# Reading a nanobody interface with YajD

Our target was YajD, a putative HNH nuclease from Clostridium. The site combined a helical surface with neighbouring loops, offering hydrophobic side chains alongside exposed backbone.

The target sequence, possibly one domain of the protein: MGNRRMMECKSKNCYELTRNESGYCDLHLEEFETKEKERRKRFIERYNKENKYNKFYGSQKWKRLREYVLCRDNYLCQDCLKNNVIKEATEVHHIEKIRLAWDKRYDPDNCISLCSECHKKRDYEKR

The starting nanobody: EVQLVESGGGVVQPGGSLRLSCAASGFTFSESNLYWYRQAAGIERELIAAILDNGQTAYVDSVKGRFTISRDNSENTMYLQMNSLRAEDTGLYYCARFNVRISPDWPTVYASISWGQGTLVTVSS

In silico complex, binder last:
């Protein structure tokens, strides 16, 4: 087995050498631990935020609301209907994105039934 | 009780015309969205035309420009005028009303379709 090589401490303006796996010298281990704690905190927050939306779209309450909106809209794409065209709705679209209006995620008035093509069009126009 | 009775089907040559009627009772006709479906042999029923309570109409591409859906709220009757008929228009034509009920215990939707008996349209040379 080889010895761990010496490297410069990763702390800004520190020129101490270290063999620590963290890359920080003994004088700056607290800085390393603080940065690792912050990195872990940011990772958990991002994971929980994305998990929140996945849980919502997988929930039985959403699936029931989605079916209600489809039935309300007669399983017809409402954007195609405005052009006097029958097209089956396959998506229920949030008019205000739930990332921007979480409190309206279960509001049927914030939902509209669309075909795949019209759903993609609305998403593109709201980028 | 919802009742829908289709009539006006028959045998016609390609390029011909027919007018179908749907007499309705058992619901508030003027407040209802109404539909025409058709079913060819060996194929599932397909929605072909819709007329909403506000009078707006919509059609599938295969009949748009040839078929006209209309309603007479004073007679509780919906119509389908079919022009420029083709062999592929042959089938059993149904009028339909979509029923929706929300559970009082929780917002659960129960949906069903009320159908008439159908009227047969045959387009043959």

Numbering ran sequentially along each chain, without an antibody scheme. All structures were computed, and every binding outcome was inferred from them, never measured.

Initially, the binder's CDR3 lay against target Lys61, Tyr68 and Cys71, while CDR2 and nearby framework met the target between Leu81 and Ile86. Each candidate mutated the best binder so far, which we'll call the parent sequence.

## 1. p.Ala58Ser

For p.Ala58Ser, predicted affinity was far lower than the parent sequence's. In CDR2, Ala58 had nestled against target Asn84 and Val85; with serine, the binder could not be placed reliably. A hydroxyl may have been costly to bury there.

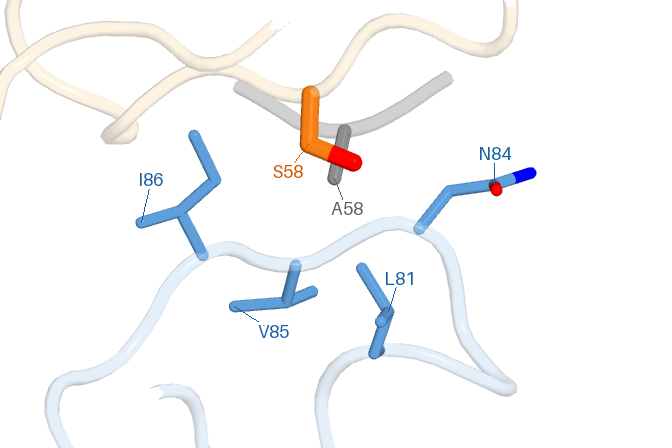
Binder p.Ala58Ser near target Leu81, Asn84, Val85 and Ile86, with the old side chain gray, the new one orange and target residues blue. The close-ups each come from a single predicted structure, whose polar contacts are dashed; the description keeps to bonds found in a majority of the models.

## 2. p.Trp106Gln

For p.Trp106Gln, we'd expect much weaker binding than the parent sequence's. This CDR3 tryptophan had rested against target Lys61, and glutamine left the binding geometry uncertain. Presumably a flexible amide could not replace the broad aromatic face.

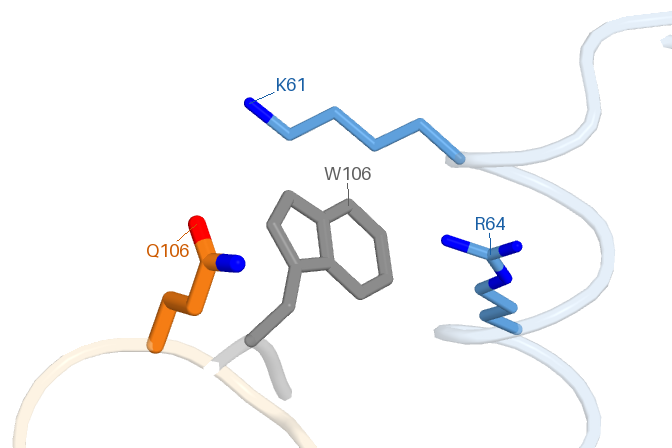
Binder p.Trp106Gln near target Lys61 and Arg64, with the variant overlaid on the earlier pose.

## 3. p.Tyr59Leu

With p.Tyr59Leu, the modelled complex seemed far more loosely bound. Tyr59 in CDR2 had paired backbone to backbone with target Asn84 and Ile86; the candidate had no dependable pose. Leucine offered the same backbone groups, so those hydrogen bonds alone did not explain the loss.

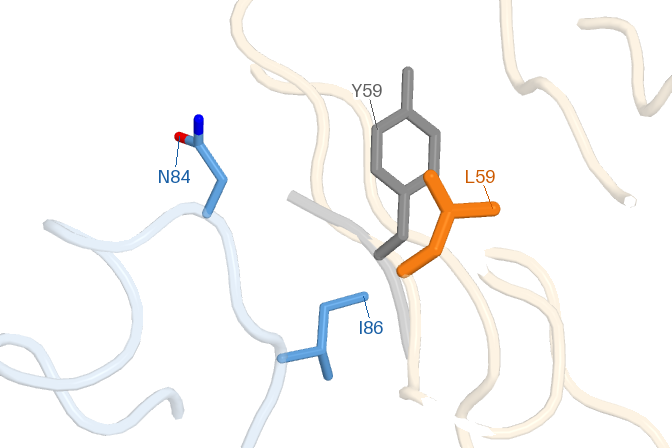
Binder p.Tyr59Leu beside target Asn84 and Ile86.

## 4. p.Pro107Leu

The mutation p.Pro107Leu left the predicted hold tighter than the parent sequence's. In CDR3, proline had only grazed target Arg64, whereas leucine hydrogen-bonded to it through the binder's backbone. Binder Val100 gained packing against target Tyr68 and Arg72, as did binder Leu47 against target Leu76, although binder Tyr35 and Lys64 lost hydrogen bonds. Removing proline's ring perhaps let the loop settle differently. This candidate became the parent sequence.

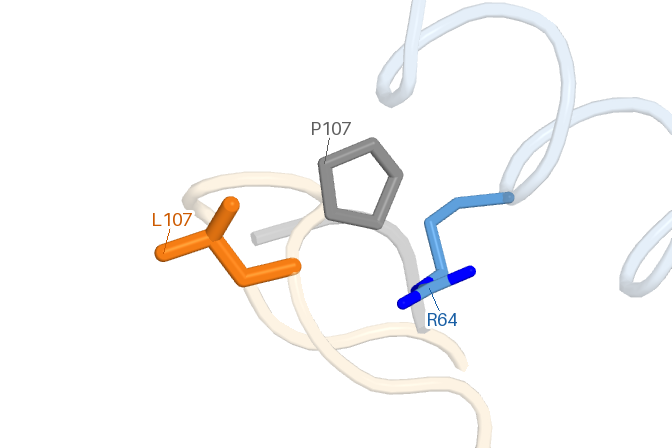
Binder p.Pro107Leu beside target Arg64, with the old binder overlaid on the new pose.

## 5. p.Ala58Ser + p.Leu107Thr

Once p.Ala58Ser + p.Leu107Thr was present, the hold was predicted to loosen. Binder Ala58 had touched target Asn84 and Val85, and the backbone of binder Leu107 had bonded to target Arg64. No trustworthy arrangement emerged. Serine had already fared badly alone, making it the likelier cause, but threonine's effect remained unknown.

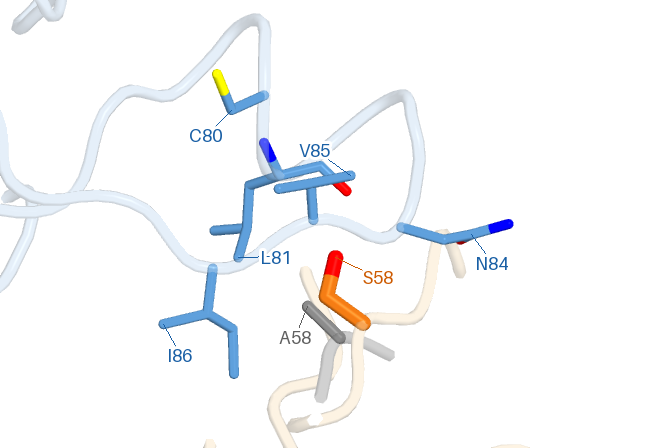
Binder p.Ala58Ser among target Cys80, Leu81, Asn84, Val85 and Ile86.

## 6. p.Phe98Tyr + p.Ala111Val

Computed affinity for p.Phe98Tyr + p.Ala111Val fell far below the parent sequence's. In CDR3, Phe98 had leaned on target Asn74 and Ala111 on target Cys71. The candidate's placement was unresolved. Both mutations added bulk, suggesting crowding, though neither was tested alone.

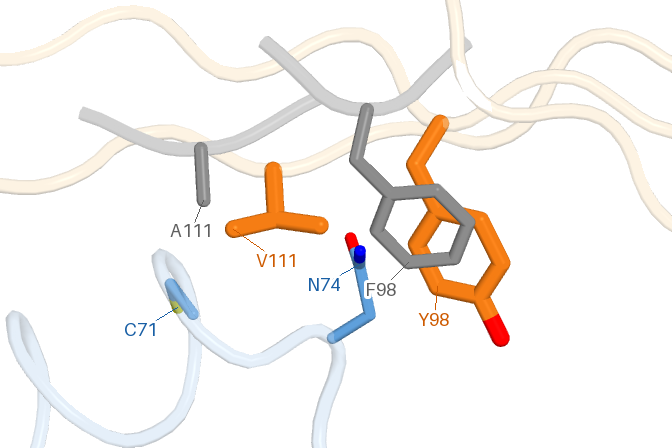
Binder p.Phe98Tyr + p.Ala111Val near target Cys71 and Asn74.

## 7. p.Tyr59Trp + p.Phe98Asp

We'd expect p.Tyr59Trp + p.Phe98Asp to bind much more weakly than the parent sequence. Binder Tyr59 had paired with the backbone of target Asn84 and Ile86, while binder Phe98 met target Asn74. Without a credible new pose, we could suspect either the larger ring at 59 or the exchange of a ring for a charge at 98.

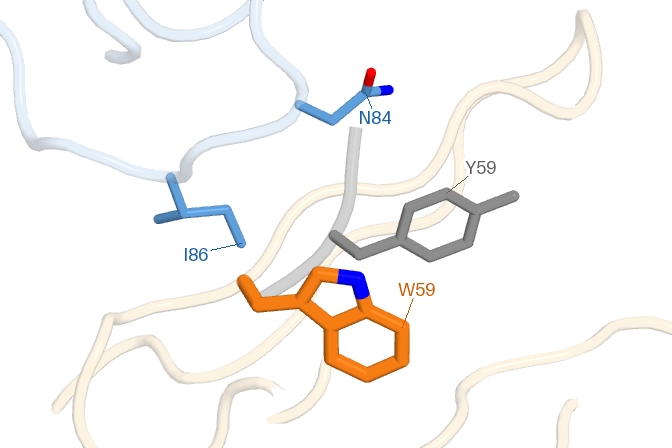
Binder p.Tyr59Trp beside target Asn84 and Ile86.

## 8. p.Val100Arg + p.Leu107Gln

With p.Val100Arg + p.Leu107Gln, the predicted complex seemed more tightly bound. In CDR3, Val100 had contacted target Tyr68, Cys71 and Arg72. Arginine stayed against target Cys71 and hydrogen-bonded to its backbone, while binder Gln107 preserved the backbone bond to target Arg64. Elsewhere, binder Lys64 regained a bond to the backbone of target Asn83, and binder Gln56 replaced Leu52 in packing against target Leu81.

Arginine's long, hydrogen-donating side chain plausibly suited the exposed carbonyls at this helix end, but the credit belonged to the pair. Both mutations were carried forward.

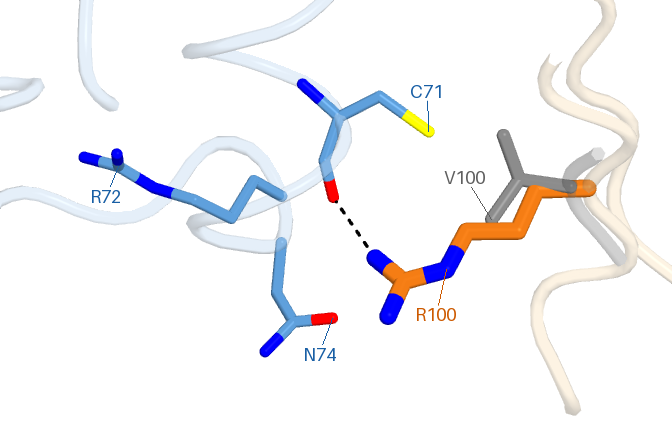
Binder p.Val100Arg near target Cys71, Arg72 and Asn74, with the old binder overlaid on the new pose.

## 9. p.Gln107Leu + p.Ser112Pro

Together, p.Gln107Leu + p.Ser112Pro left the modelled hold far looser. In CDR3, Gln107 had bonded through its backbone to target Arg64, and Ser112 had lacked a consistent target partner. The candidate found no convincing position. Since leucine had served at 107 before, albeit alongside Val100, suspicion fell on proline restricting the backbone.

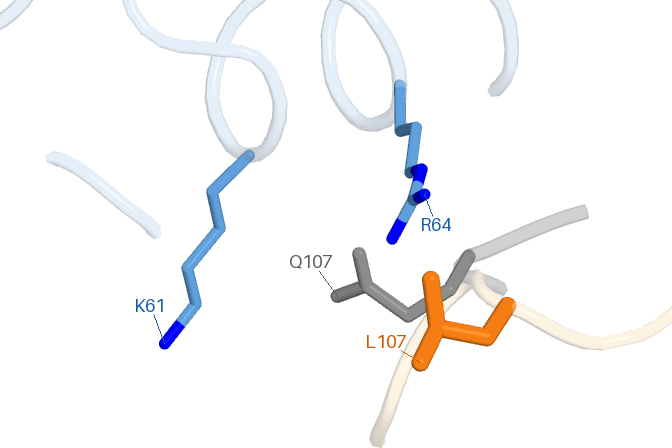
Binder p.Gln107Leu near target Lys61 and Arg64.

## 10. p.Trp106Asp

With p.Trp106Asp in place, the hold was predicted to loosen sharply. By now, this CDR3 tryptophan lay across target Lys61, Arg64, Leu65 and Tyr68. Aspartate gave no reliable complex despite the positive charges nearby, suggesting that nonpolar coverage mattered more here than charge pairing.

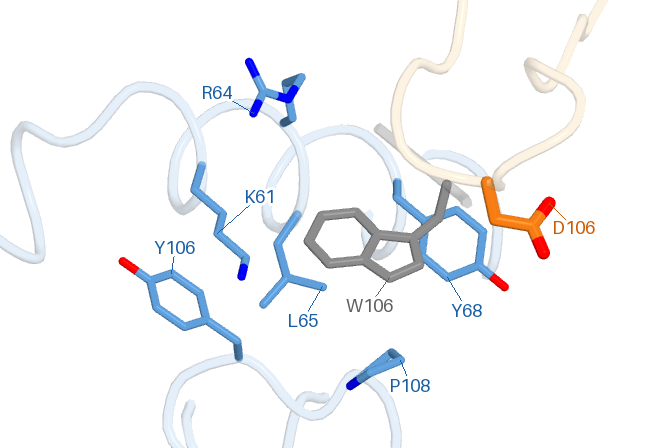
Binder p.Trp106Asp among target Lys61, Arg64, Leu65, Tyr68, Tyr106 and Pro108.

## 11. p.Asn33Pro

For p.Asn33Pro, predicted affinity was similar to the parent sequence's. Asn33 in CDR1 had hydrogen-bonded to target Asn74, which proline merely brushed, while binder Leu52 regained contact with target Leu81. The bond was apparently dispensable or compensated for. The parent sequence stayed unchanged.

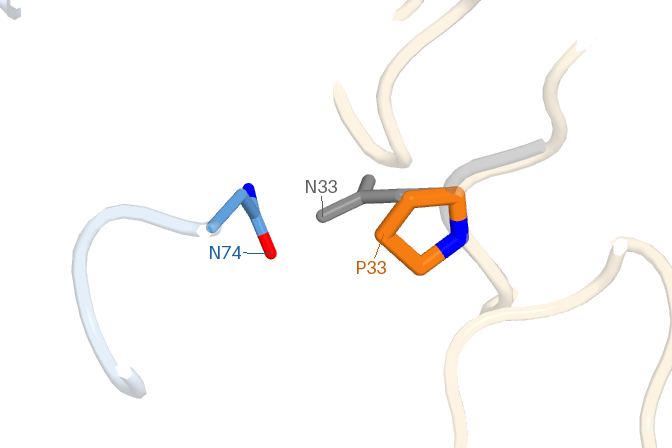
Binder p.Asn33Pro beside target Asn74.

## 12. p.Asn33Thr

For p.Asn33Thr, we'd expect stronger binding than the parent sequence's. Threonine also gave up the CDR1 bond to target Asn74, scarcely reaching it. However, binder Arg100 gained a hydrogen bond to the backbone of target Arg72, while binder Gln56 lost packing against target Leu81. The benefit may therefore have been indirect, through the positioning of CDR3. This mutation was kept.

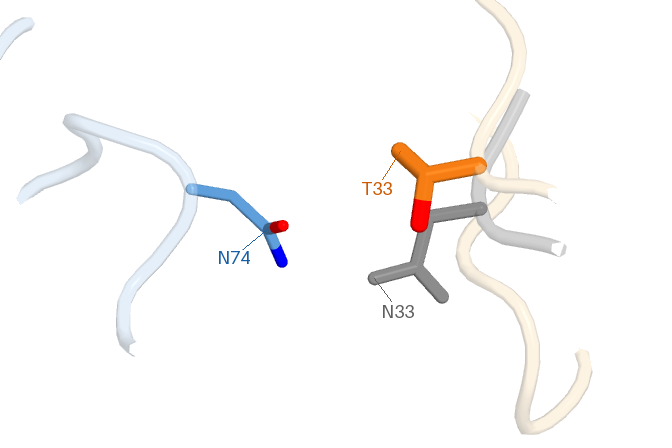
Binder p.Asn33Thr beside target Asn74.

## 13. p.Ala58Asp

With p.Ala58Asp, the computed complex seemed much more loosely bound. Ala58 in CDR2 had sat against target Asn84; aspartate left the binder's placement in doubt. As with serine, a larger, polar group probably fitted poorly so close to the target loop.

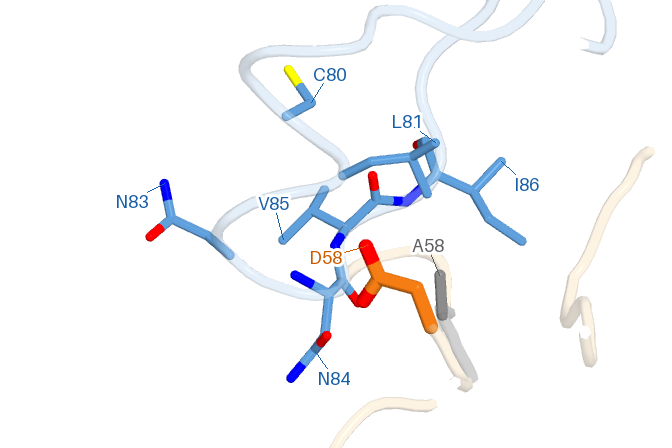
Binder p.Ala58Asp near target Leu81, Asn84, Val85 and Ile86, with the variant overlaid on the earlier pose.

## 14. p.Leu52Ile + p.Trp106Phe

The pair p.Leu52Ile + p.Trp106Phe left the predicted hold tighter. In CDR2, isoleucine maintained leucine's contact with target Leu81. In CDR3, phenylalanine still covered target Arg64, Leu65 and Tyr68, but traded target Lys61 for Pro108. Binder Gln56 and Ala58 gained packing against target Leu81 and Val85, respectively, and the backbone of binder Thr57 bonded to target Asn84.

These mutations may have refined shape while preserving hydrophobic character. Their effects could not be separated, and both entered the parent sequence.

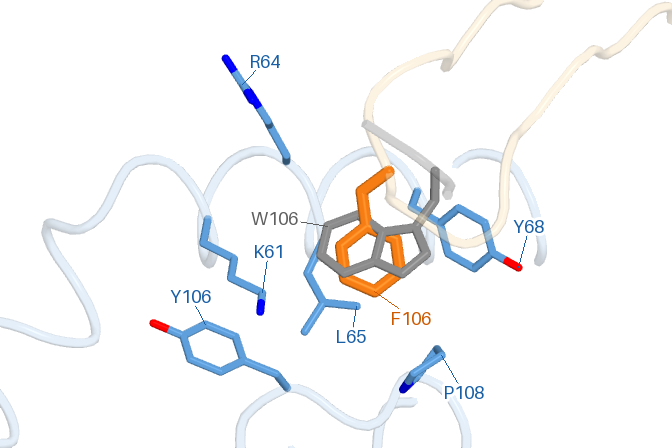
Binder p.Trp106Phe among target Lys61, Arg64, Leu65, Tyr68, Tyr106 and Pro108.

## 15. p.Ala111Leu

Once p.Ala111Leu was present, the hold was expected to loosen greatly. Like alanine, leucine at this CDR3 position touched target Tyr75. But binder Phe98 lost contact with target Asn74, and binder Arg100 lost its packing and hydrogen bond with target Arg72, even as binder Ala58 reached target Ile86. The extra bulk likely displaced its neighbours, and the mutation was not kept.

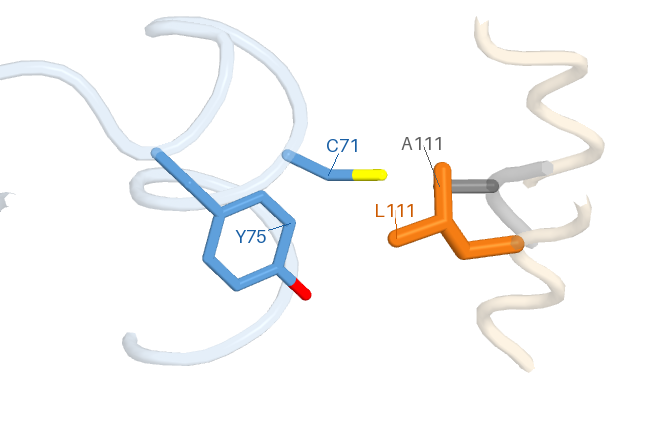
Binder p.Ala111Leu near target Cys71 and Tyr75.

## What the predictions favored

Candidate 14 was the overall best, with predicted binding far stronger than the start's. It carried p.Asn33Thr + p.Leu52Ile + p.Val100Arg + p.Trp106Phe + p.Pro107Gln.

Its sequence: EVQLVESGGGVVQPGGSLRLSCAASGFTFSESTLYWYRQAAGIERELIAAIIDNGQTAYVDSVKGRFTISRDNSENTMYLQMNSLRAEDTGLYYCARFNRRISPDFQTVYASISWGQGTLVTVSS

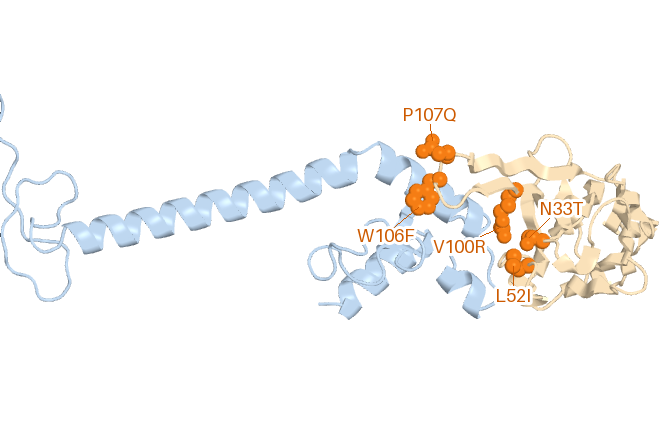
The whole final complex, with the target pale blue, the binder pale orange and side chains differing from the start as orange spheres.

On the helical surface, the predictions favored an aromatic residue at binder position 106, covering target Arg64, Leu65 and Tyr68, with hydrophobic binder Ile102 and Val109 against target Tyr68 and Cys71. They also favored binder Arg100, reaching the backbone of target Cys71 and Arg72, together with binder Gln107 beside target Arg64. In CDR1, threonine was preferred at 33 despite little direct contact.

Along the target loop from Asn84 to Ile86, the preferred binder offered backbone hydrogen bonds from Thr57 and Tyr59, with a small, nonpolar Ala58 between them. Its hydrophobic Ile52 met target Leu81 nearby.

The predictions argued against polar replacements at binder positions 58 and 106, leucine at 59, proline at 107 and extra bulk at 111. More tentatively, since the evidence came from paired mutations, they favored keeping binder Phe98 and avoiding proline at 112.